# Nanobody substitutions at the interface with a GH32 C-terminal domain-containing protein

The target was a GH32 C-terminal domain-containing protein from *Gluconobacter*.

Target sequence: MAWKLPDSVADCTDFADAVLELQLIIGPDGDVAVLTVAATEDGMFGTEILYDPTRRELVVDRSRSGVLVPDTTFTTRHVAPLSPQDGVVRLRVIVDRSSVEIFAADGLVRMTEVVFPPPHATTVTLGSYAGSACFRSVKARWFR

Starting nanobody (VHH), numbered sequentially along the chain: EVQLVESGGGLVQAGGSLRLSCVASGIIIEDYPMAWYRQPPGNERDWVATIKYDMTFYADSVKGRFTVSRDNAKNTLYLQMNSLEPEDTATYYCWDRDNNIWGQGTLVTVSS

In silico complex, binder last:
């Protein structure tokens, strides 16, 4: 079972050069939460941001983001420890044309990935490994 | 070696239903993004549906009529096709995006 934000993302697809900021609050229970950004509507490309509540890990996986530049081919999956704060995980995610930046734990956890998404890959989707992740809050805004 | 084998195609009258299967070997499909594509006669392959984790995605032309699913115990991907139309006539392929592996295809013919 999957969540998708097609109307807000679709409303902004006319601004392919715009920067997207997401602010998310993820509950600490359930299976692995999966946020996909800079994604295609067919679900085949995107940059995945995962939170594993059992391992208490934040993962960014760009292996399916698009064409990878050779200087980034040694690592497509980056992992950072991240425990819940006040019983939740708070993420701020900044998506522009060629990068994804993730901030968690009030900026103590930062991850930056260079990505090369296909043209018009502006979809954002929310899902989980087996449908039990909880996205308590999702806020999006666009910048030019 | 990764292999994908489609089956379940055939001739069906418009308004009918078919279920296609894609049996995978050499991978465990539970975690992999898997897709169905179709190639109408004389045309390019078109995307039909994708399953990734608990998420499913559909082309507009099949939304509400087709359902993609998988049975992890059988390592099998399914496409349930209802309310079939002549325009659905095509060879249907499953695709493993990560390994870039296609099956051999199964032909679906929808007669009016």
């Amino acid at each position: 079972m999957a969540w998708k934000l097609p109307d807000s993302v679709a409303d902004c697809t006319d601004f392919a050069d715009a920067v997207l900021e997401l602010q998310l609050i993820i509950g600490p229970d359930g299976d692995v939460a999966v946020l996909t950004v800079a994604a295609t509507e067919d679900g085949m490309f995107g940059t995945e941001i995962l939170y594993d509540p059992t391992r208490r890990e934040l993962v960014v996986d760009r292996s399916r983001s698009g064409v990878l530049v050779p200087d980034t081919t040694f690592t497509t999956r980056h992992v950072a420890p991240l425990s819940p704060q006040d019983g939740v995980v708070r993420l701020r995610v900044i998506v522009d044309r060629s990068s994804v930046e993730i901030f968690a734990a009030d900026g103590l956890v930062r991850m930056t990935e260079v990505v090369f998404p296909p043209p018009h890959a502006t979809t954002v989707t929310l899902g989980s490994y087996a449908g039990s992740a909880c996205f308590r809050s999702v806020k999006a805004r666009w910048f030019r | 070696e990764v292999q994908l084998v489609e089956s379940g195609g055939g001739l069906v009258q418009a308004g009918g239903s078919l279920r296609l299967s894609c049996v995978a070997s050499g991978i465990i499909i539970e975690d992999y993004p898997m897709a169905w594509y179709r190639q109408p006669p004389g045309n390019e392959r078109d995307w039909v549906a994708t399953i990734k984790y608990d998420m499913t995605f559909y082309a507009d032309s099949v939304k509400g009529r087709f359902t993609v699913s998988r049975d992890n115990a059988k390592n099998t991907l399914y496409l349930q096709m209802n309310s079939l139309e002549p325009e659905d006539t095509a060879t249907y392929y499953c695709w493993d995006r990560d390994n870039n592996i296609w099956g051999q295809g199964t032909l679906v013919t929808v007669s009016s």

All structures and binding effects described here were computed, and only experiments could confirm them.

## The binder's CDRs and the target surface

The mutant P33H/Y53I/F57G/D98E was predicted to destabilize the complex severely. In the starting binder, P33 (CDR1) and D98 (CDR3) had met target R64, through packing and a salt bridge respectively. In CDR2, Y53 had lain against target V34, E48 and Y129 and hydrogen-bonded to E48, while F57 had covered target D42, G43 and T125. Losing both aromatic rings plausibly cost packing, but the mutant had no reliable pose from which to judge.

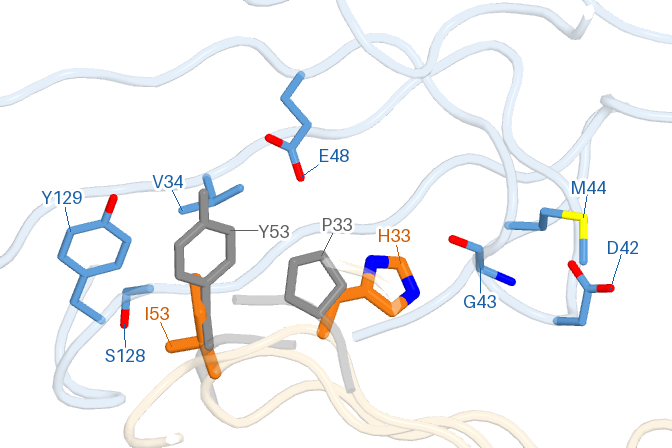
Y53I and P33H near target V34, M44, E48 and Y129, with old side chains in gray, new ones in orange and target residues in blue. In every panel, a dashed line is a polar contact in that particular model; the text follows the consensus of the predictions, so the two can differ.

With F57Q/R97W, predicted affinity fell sharply. Binder R97, in CDR3, had packed against target M44 and F45 and hydrogen-bonded to the M44 backbone. Tryptophan is bulkier and less flexible, and glutamine lacks the flat face that F57 had offered the target. Either change could explain the uncertain binding mode.

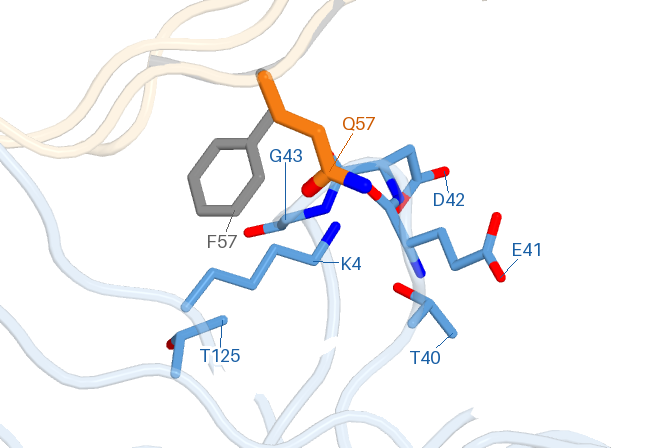
F57Q, overlaid on the earlier pose, near target D42, G43 and T125.

M55S/D98K was much less likely to bind, by the model. Binder M55, in CDR2, had rested on target G127, a strand residue whose lack of a side chain leaves the backbone exposed. Serine may have been too short to cover it, and lysine put a positive charge where an acid had paired with target R64.

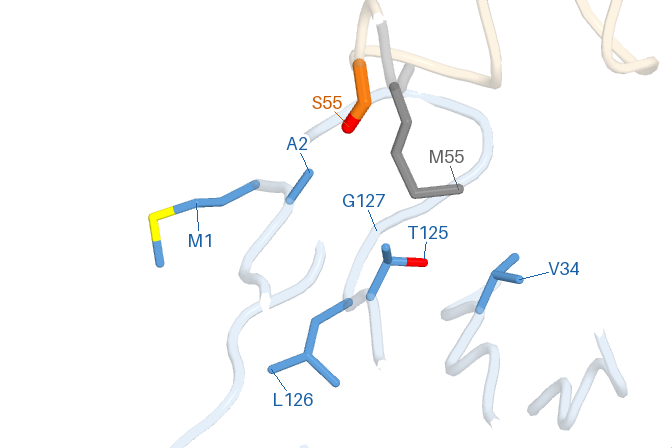
M55S near target V34, L126 and G127.

Y32N/K52Y/M55K/D98Y also brought a large decrease in predicted affinity, and its placement was unresolved. Binder Y32, in CDR1, had made no persistent contact, but K52, in CDR2, had formed a salt bridge with target E48. Neutral tyrosines could preserve neither this bridge nor the one to target R64, and M55K added charge at a packing site.

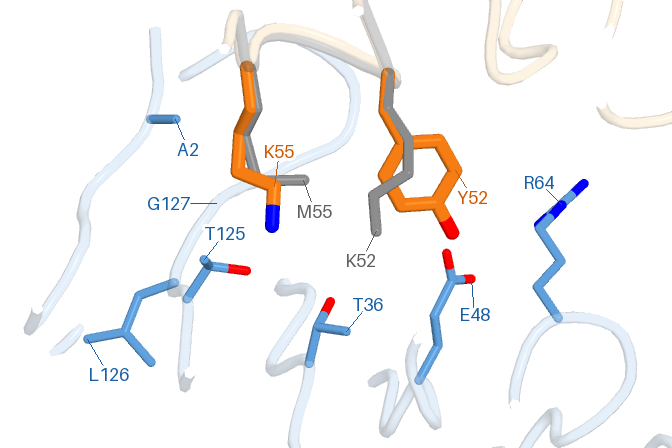
M55K and K52Y, overlaid on the earlier pose, near target E48, R64 and G127.

The model indicated that P33Q/T50L/F57T/R97L would greatly destabilize the complex. Binder T50, in CDR2, had hydrogen-bonded to the backbone of target D42 and packed against M44, and leucine has no hydroxyl to continue that bond. All four replaced residues had touched either the target's D42–M44 loop or R64, so the damage could not be traced to one.

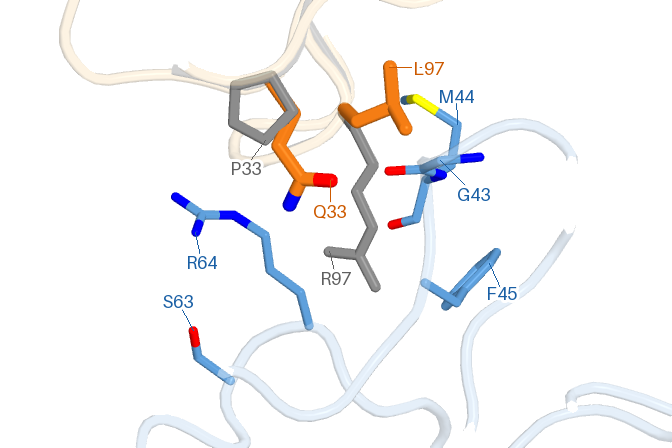
R97L and P33Q, overlaid on the earlier pose, near target M44, F45 and R64.

## CDR2 and the target strands

Y53F/D54T lowered predicted affinity steeply. Binder D54, in CDR2, had packed against target S128 and G131 and hydrogen-bonded to both the backbone and side chain of S128. Threonine, which branches close to the backbone, may have fitted this arrangement poorly. Phenylalanine kept the ring at binder position 53 but lacked the hydroxyl that had bonded to target E48. The two effects could not be separated.

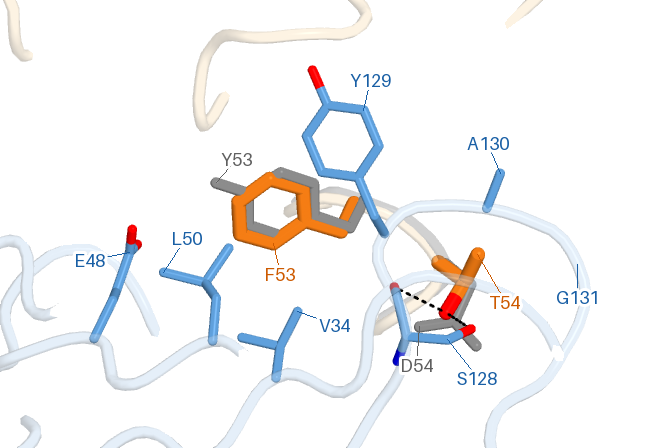
D54T and Y53F near target V34, E48, S128 and Y129.

For P33V/T50D/K52Y/D98Y, the model made binding far less likely and found no convincing arrangement. The tyrosines again removed the binder's charged partners for target E48 and R64. T50D also placed a carboxylate at a position that had bonded to the backbone of target D42, itself acidic, so repulsion may have contributed.

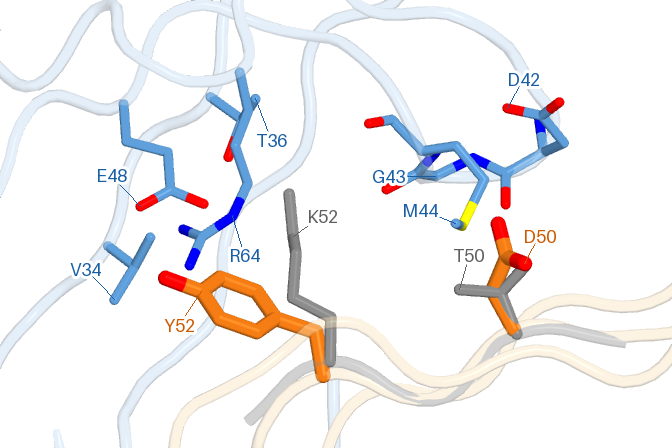
K52Y and T50D, overlaid on the earlier pose, near target D42, M44 and E48.

Y53G/M55K was predicted to be strongly destabilizing. Glycine removed the whole side chain that had covered target V34 and Y129, and lysine introduced a charge at the position facing target G127. Together they probably left CDR2 with too little nonpolar surface for these strands.

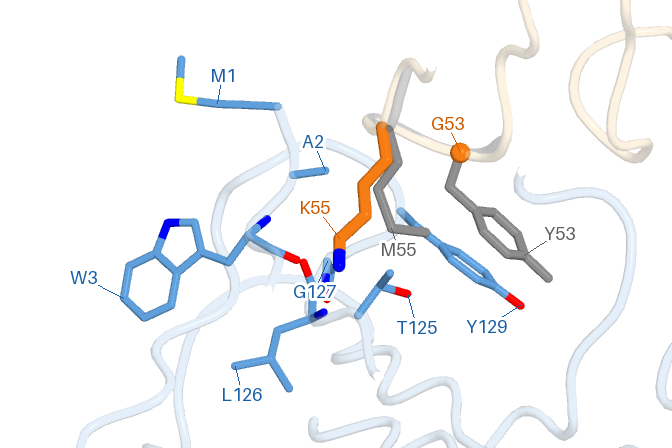
Y53G and M55K, overlaid on the earlier pose, near target L126, G127 and Y129.

Predicted affinity decreased with Y53N/D54N, though less drastically. Asparagine resembles aspartate in shape and might have maintained hydrogen bonding to target S128, but it was a small, polar replacement for the ring against target V34 and Y129. The pose was too uncertain to confirm either idea, and the starting sequence remained the best design so far.

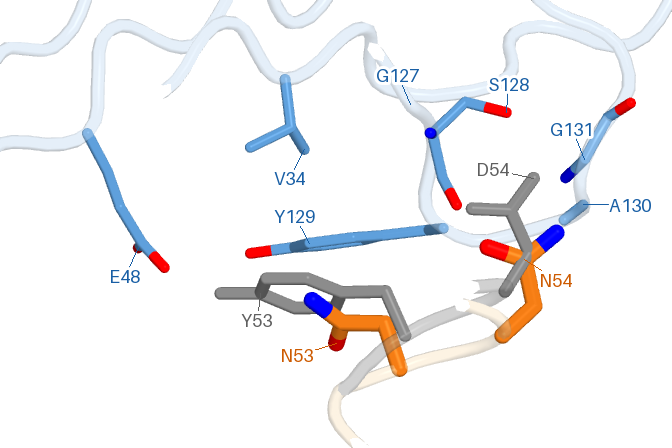
D54N and Y53N near target V34, E48, S128 and Y129.

## Target E48, the M44 loop and their surroundings

K52R/R97V was predicted to stabilize the complex and became the best design so far. Binder R52 kept the salt bridge to target E48 and added a hydrogen bond to the G43 backbone, although it lay near the like charge of target R64. Arginine's broad guanidinium group is well suited to engaging an acid and a backbone carbonyl together.

Binder V97 still packed against target M44 but gave up arginine's backbone hydrogen bond and F45 contact. Framework residues Y37 and W47 of the binder now touched M44, while T50 no longer did. The gain may have come from the new hydrogen bond, the repacking around M44, or both.

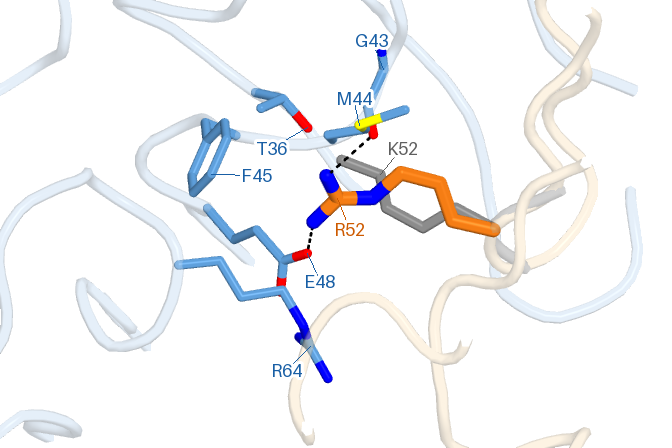
K52R near target G43, E48 and R64.

Added to this new background, M55D/D98Q caused a large drop in predicted affinity. Aspartate put a short, charged side chain where methionine had covered target G127, and burying such a group is generally costly. Glutamine also removed the charge that had paired with target R64. No dependable pose emerged to distinguish these explanations.

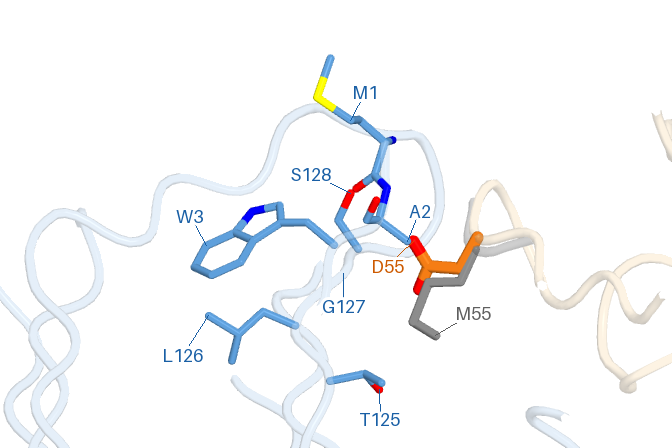
M55D, overlaid on the earlier pose, near target L126, G127 and S128.

By the model, Y53T/F57Y was far less likely to bind than the best design so far. Threonine could offer little of the surface that binder Y53 had presented to target V34 and Y129. F57Y added only a hydroxyl to the ring by the target's D42–G43 segment, making the lost ring the more obvious suspect, although neither substitution was tested alone.

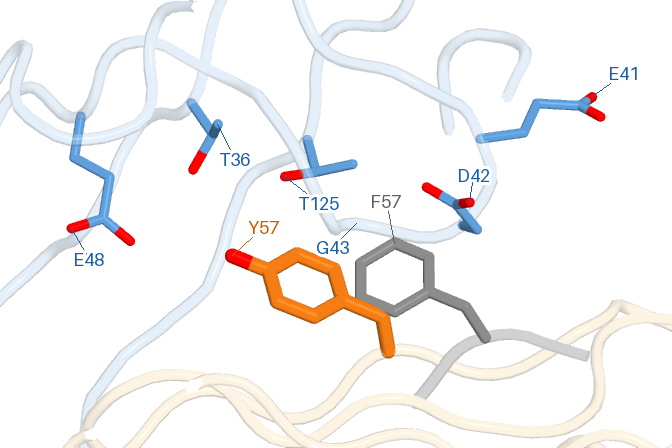
F57Y near target D42, G43 and T125.

A35R/R52V/T56I/W95F was computed to destabilize the complex heavily. Valine could not reproduce the bonds from binder R52 to target E48 and G43. Beside target M44, the lightly touching A35 (CDR1) became a long, charged residue and the packed W95 (CDR3) a smaller ring, which may have disturbed the fit. Binder T56, in CDR2, had made no lasting contact.

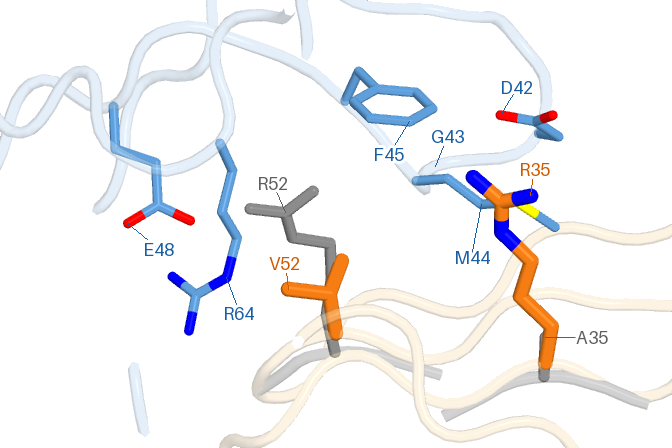
R52V and A35R, overlaid on the earlier pose, near target G43, M44 and E48.

A steep decline in predicted affinity followed R52G/D98V. Both salt bridges, to target E48 and R64, became impossible, as did the side-chain hydrogen bond to target G43. The result was consistent with a need for a basic residue at binder position 52, but did not isolate it.

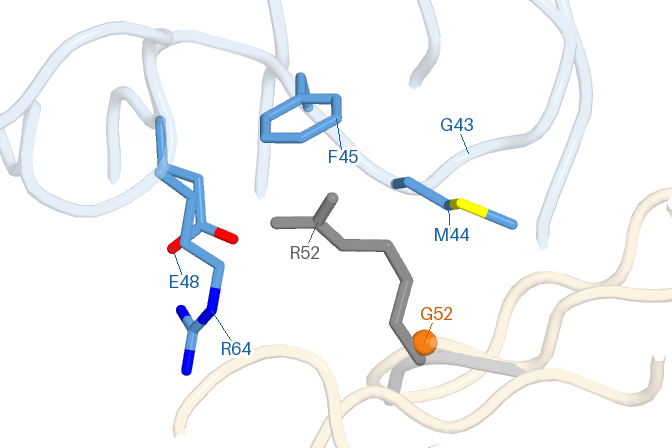
R52G, overlaid on the earlier pose, near target G43, E48 and R64.

## CDR1 and the CDR2 turn

P33L/D54N increased predicted affinity, and both substitutions were carried forward. Binder L33 kept proline's contact with target R64 and also reached M44, a suitable nonpolar partner. N54 retained the backbone-to-backbone hydrogen bond with target S128 and the packing against A130 and G131, but lost aspartate's other hydrogen bonds and its packing on G127 and S128. Binder W47 lost contact with target M44, as did Y53 with target E48.

Leucine's added packing may have outweighed these losses, or removing the charge at position 54 may have helped. Because D54N was tolerated here, Y53N looked the likelier liability in the earlier Y53N/D54N mutant.

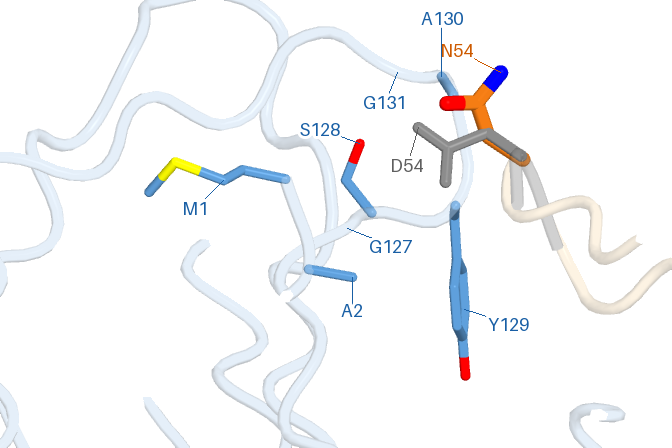
D54N near target G127, S128, A130 and G131.

With A35L/Y53L/M55Y/D98E, binding became much less likely in the model, which could not place the binder with confidence. Leucine replaced the ring against target V34 and Y129, while tyrosine put a rigid ring where binder M55 had fitted against target V34 and G127. A35L may have crowded target M44, and D98E lengthened the acid facing target R64.

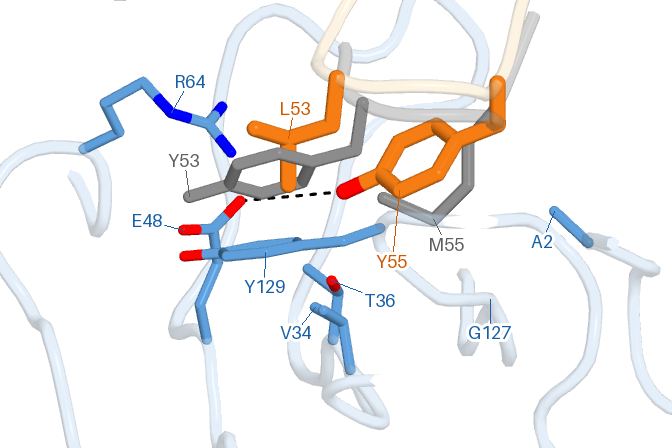
M55Y and Y53L near target V34, G127 and Y129.

E30S/Y32S/Y53F/D98N was predicted to stabilize the complex further and replaced the best design so far. Binder positions 30 and 32, in CDR1, had no persistent target contact before or after. F53 packed against target V34 and Y129 as tyrosine had, and the discarded hydroxyl had already lost its bond to target E48. N98 only grazed target R64, showing that this salt bridge was dispensable in this background. Binder N54 regained packing and a further hydrogen bond to the backbone of target S128, but left A130.

These small shifts did not clearly explain the gain. The tolerance of Y53F did cast suspicion on D54T in the earlier Y53F/D54T mutant, although the backgrounds differed.

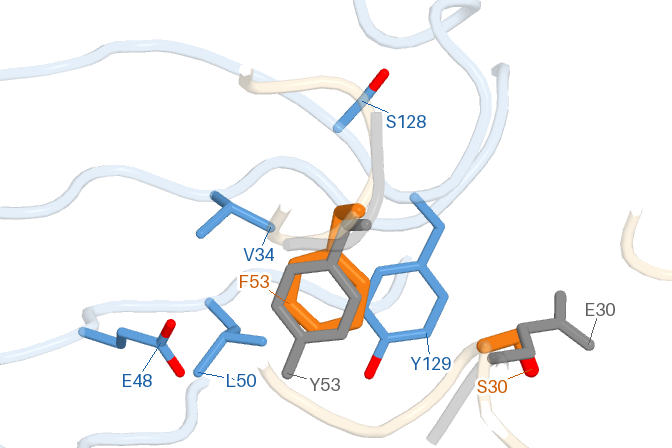
Y53F and E30S, with target V34, E48, S128 and Y129.

## The interface as a whole

The best design overall carried E30S/Y32S/P33L/K52R/Y53F/D54N/R97V/D98N. Its interface was modelled with confidence, and its predicted affinity was far above that of the starting nanobody.

Final sequence: EVQLVESGGGLVQAGGSLRLSCVASGIIISDSLMAWYRQPPGNERDWVATIRFNMTFYADSVKGRFTVSRDNAKNTLYLQMNSLEPEDTATYYCWDVNNNIWGQGTLVTVSS

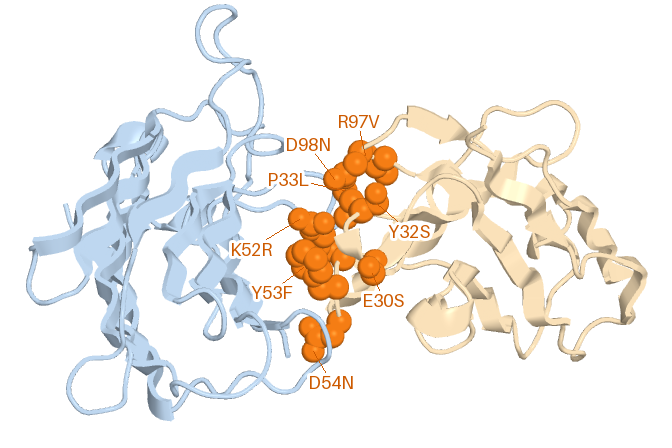
The final complex, with the target in pale blue, the binder in pale orange and the side chains that differ from the start as orange spheres.

The predictions favored an interface carried mainly by CDR2. Binder position 52 suited a basic residue paired with target E48, with arginine in the best design. Position 53 suited an aromatic ring against target V34 and Y129, and position 54 an asparagine or aspartate hydrogen-bonded to target S128. Every improved design kept M55, which lay against target V34 and G127, and T50 and F57, which met the target's D42–G43 segment alongside framework W47. Around target M44 and R64, the model favored nonpolar packing: binder L33 touched both, Y37 touched M44, and V97 ended up against R64. An acid at position 98 was not required.

The predictions argued against neutralizing binder position 52, removing the ring at 53, replacing T50, M55 or F57, and enlarging A35 beside target M44. Because every mutant combined several substitutions, these preferences remained inferences from groups of changes.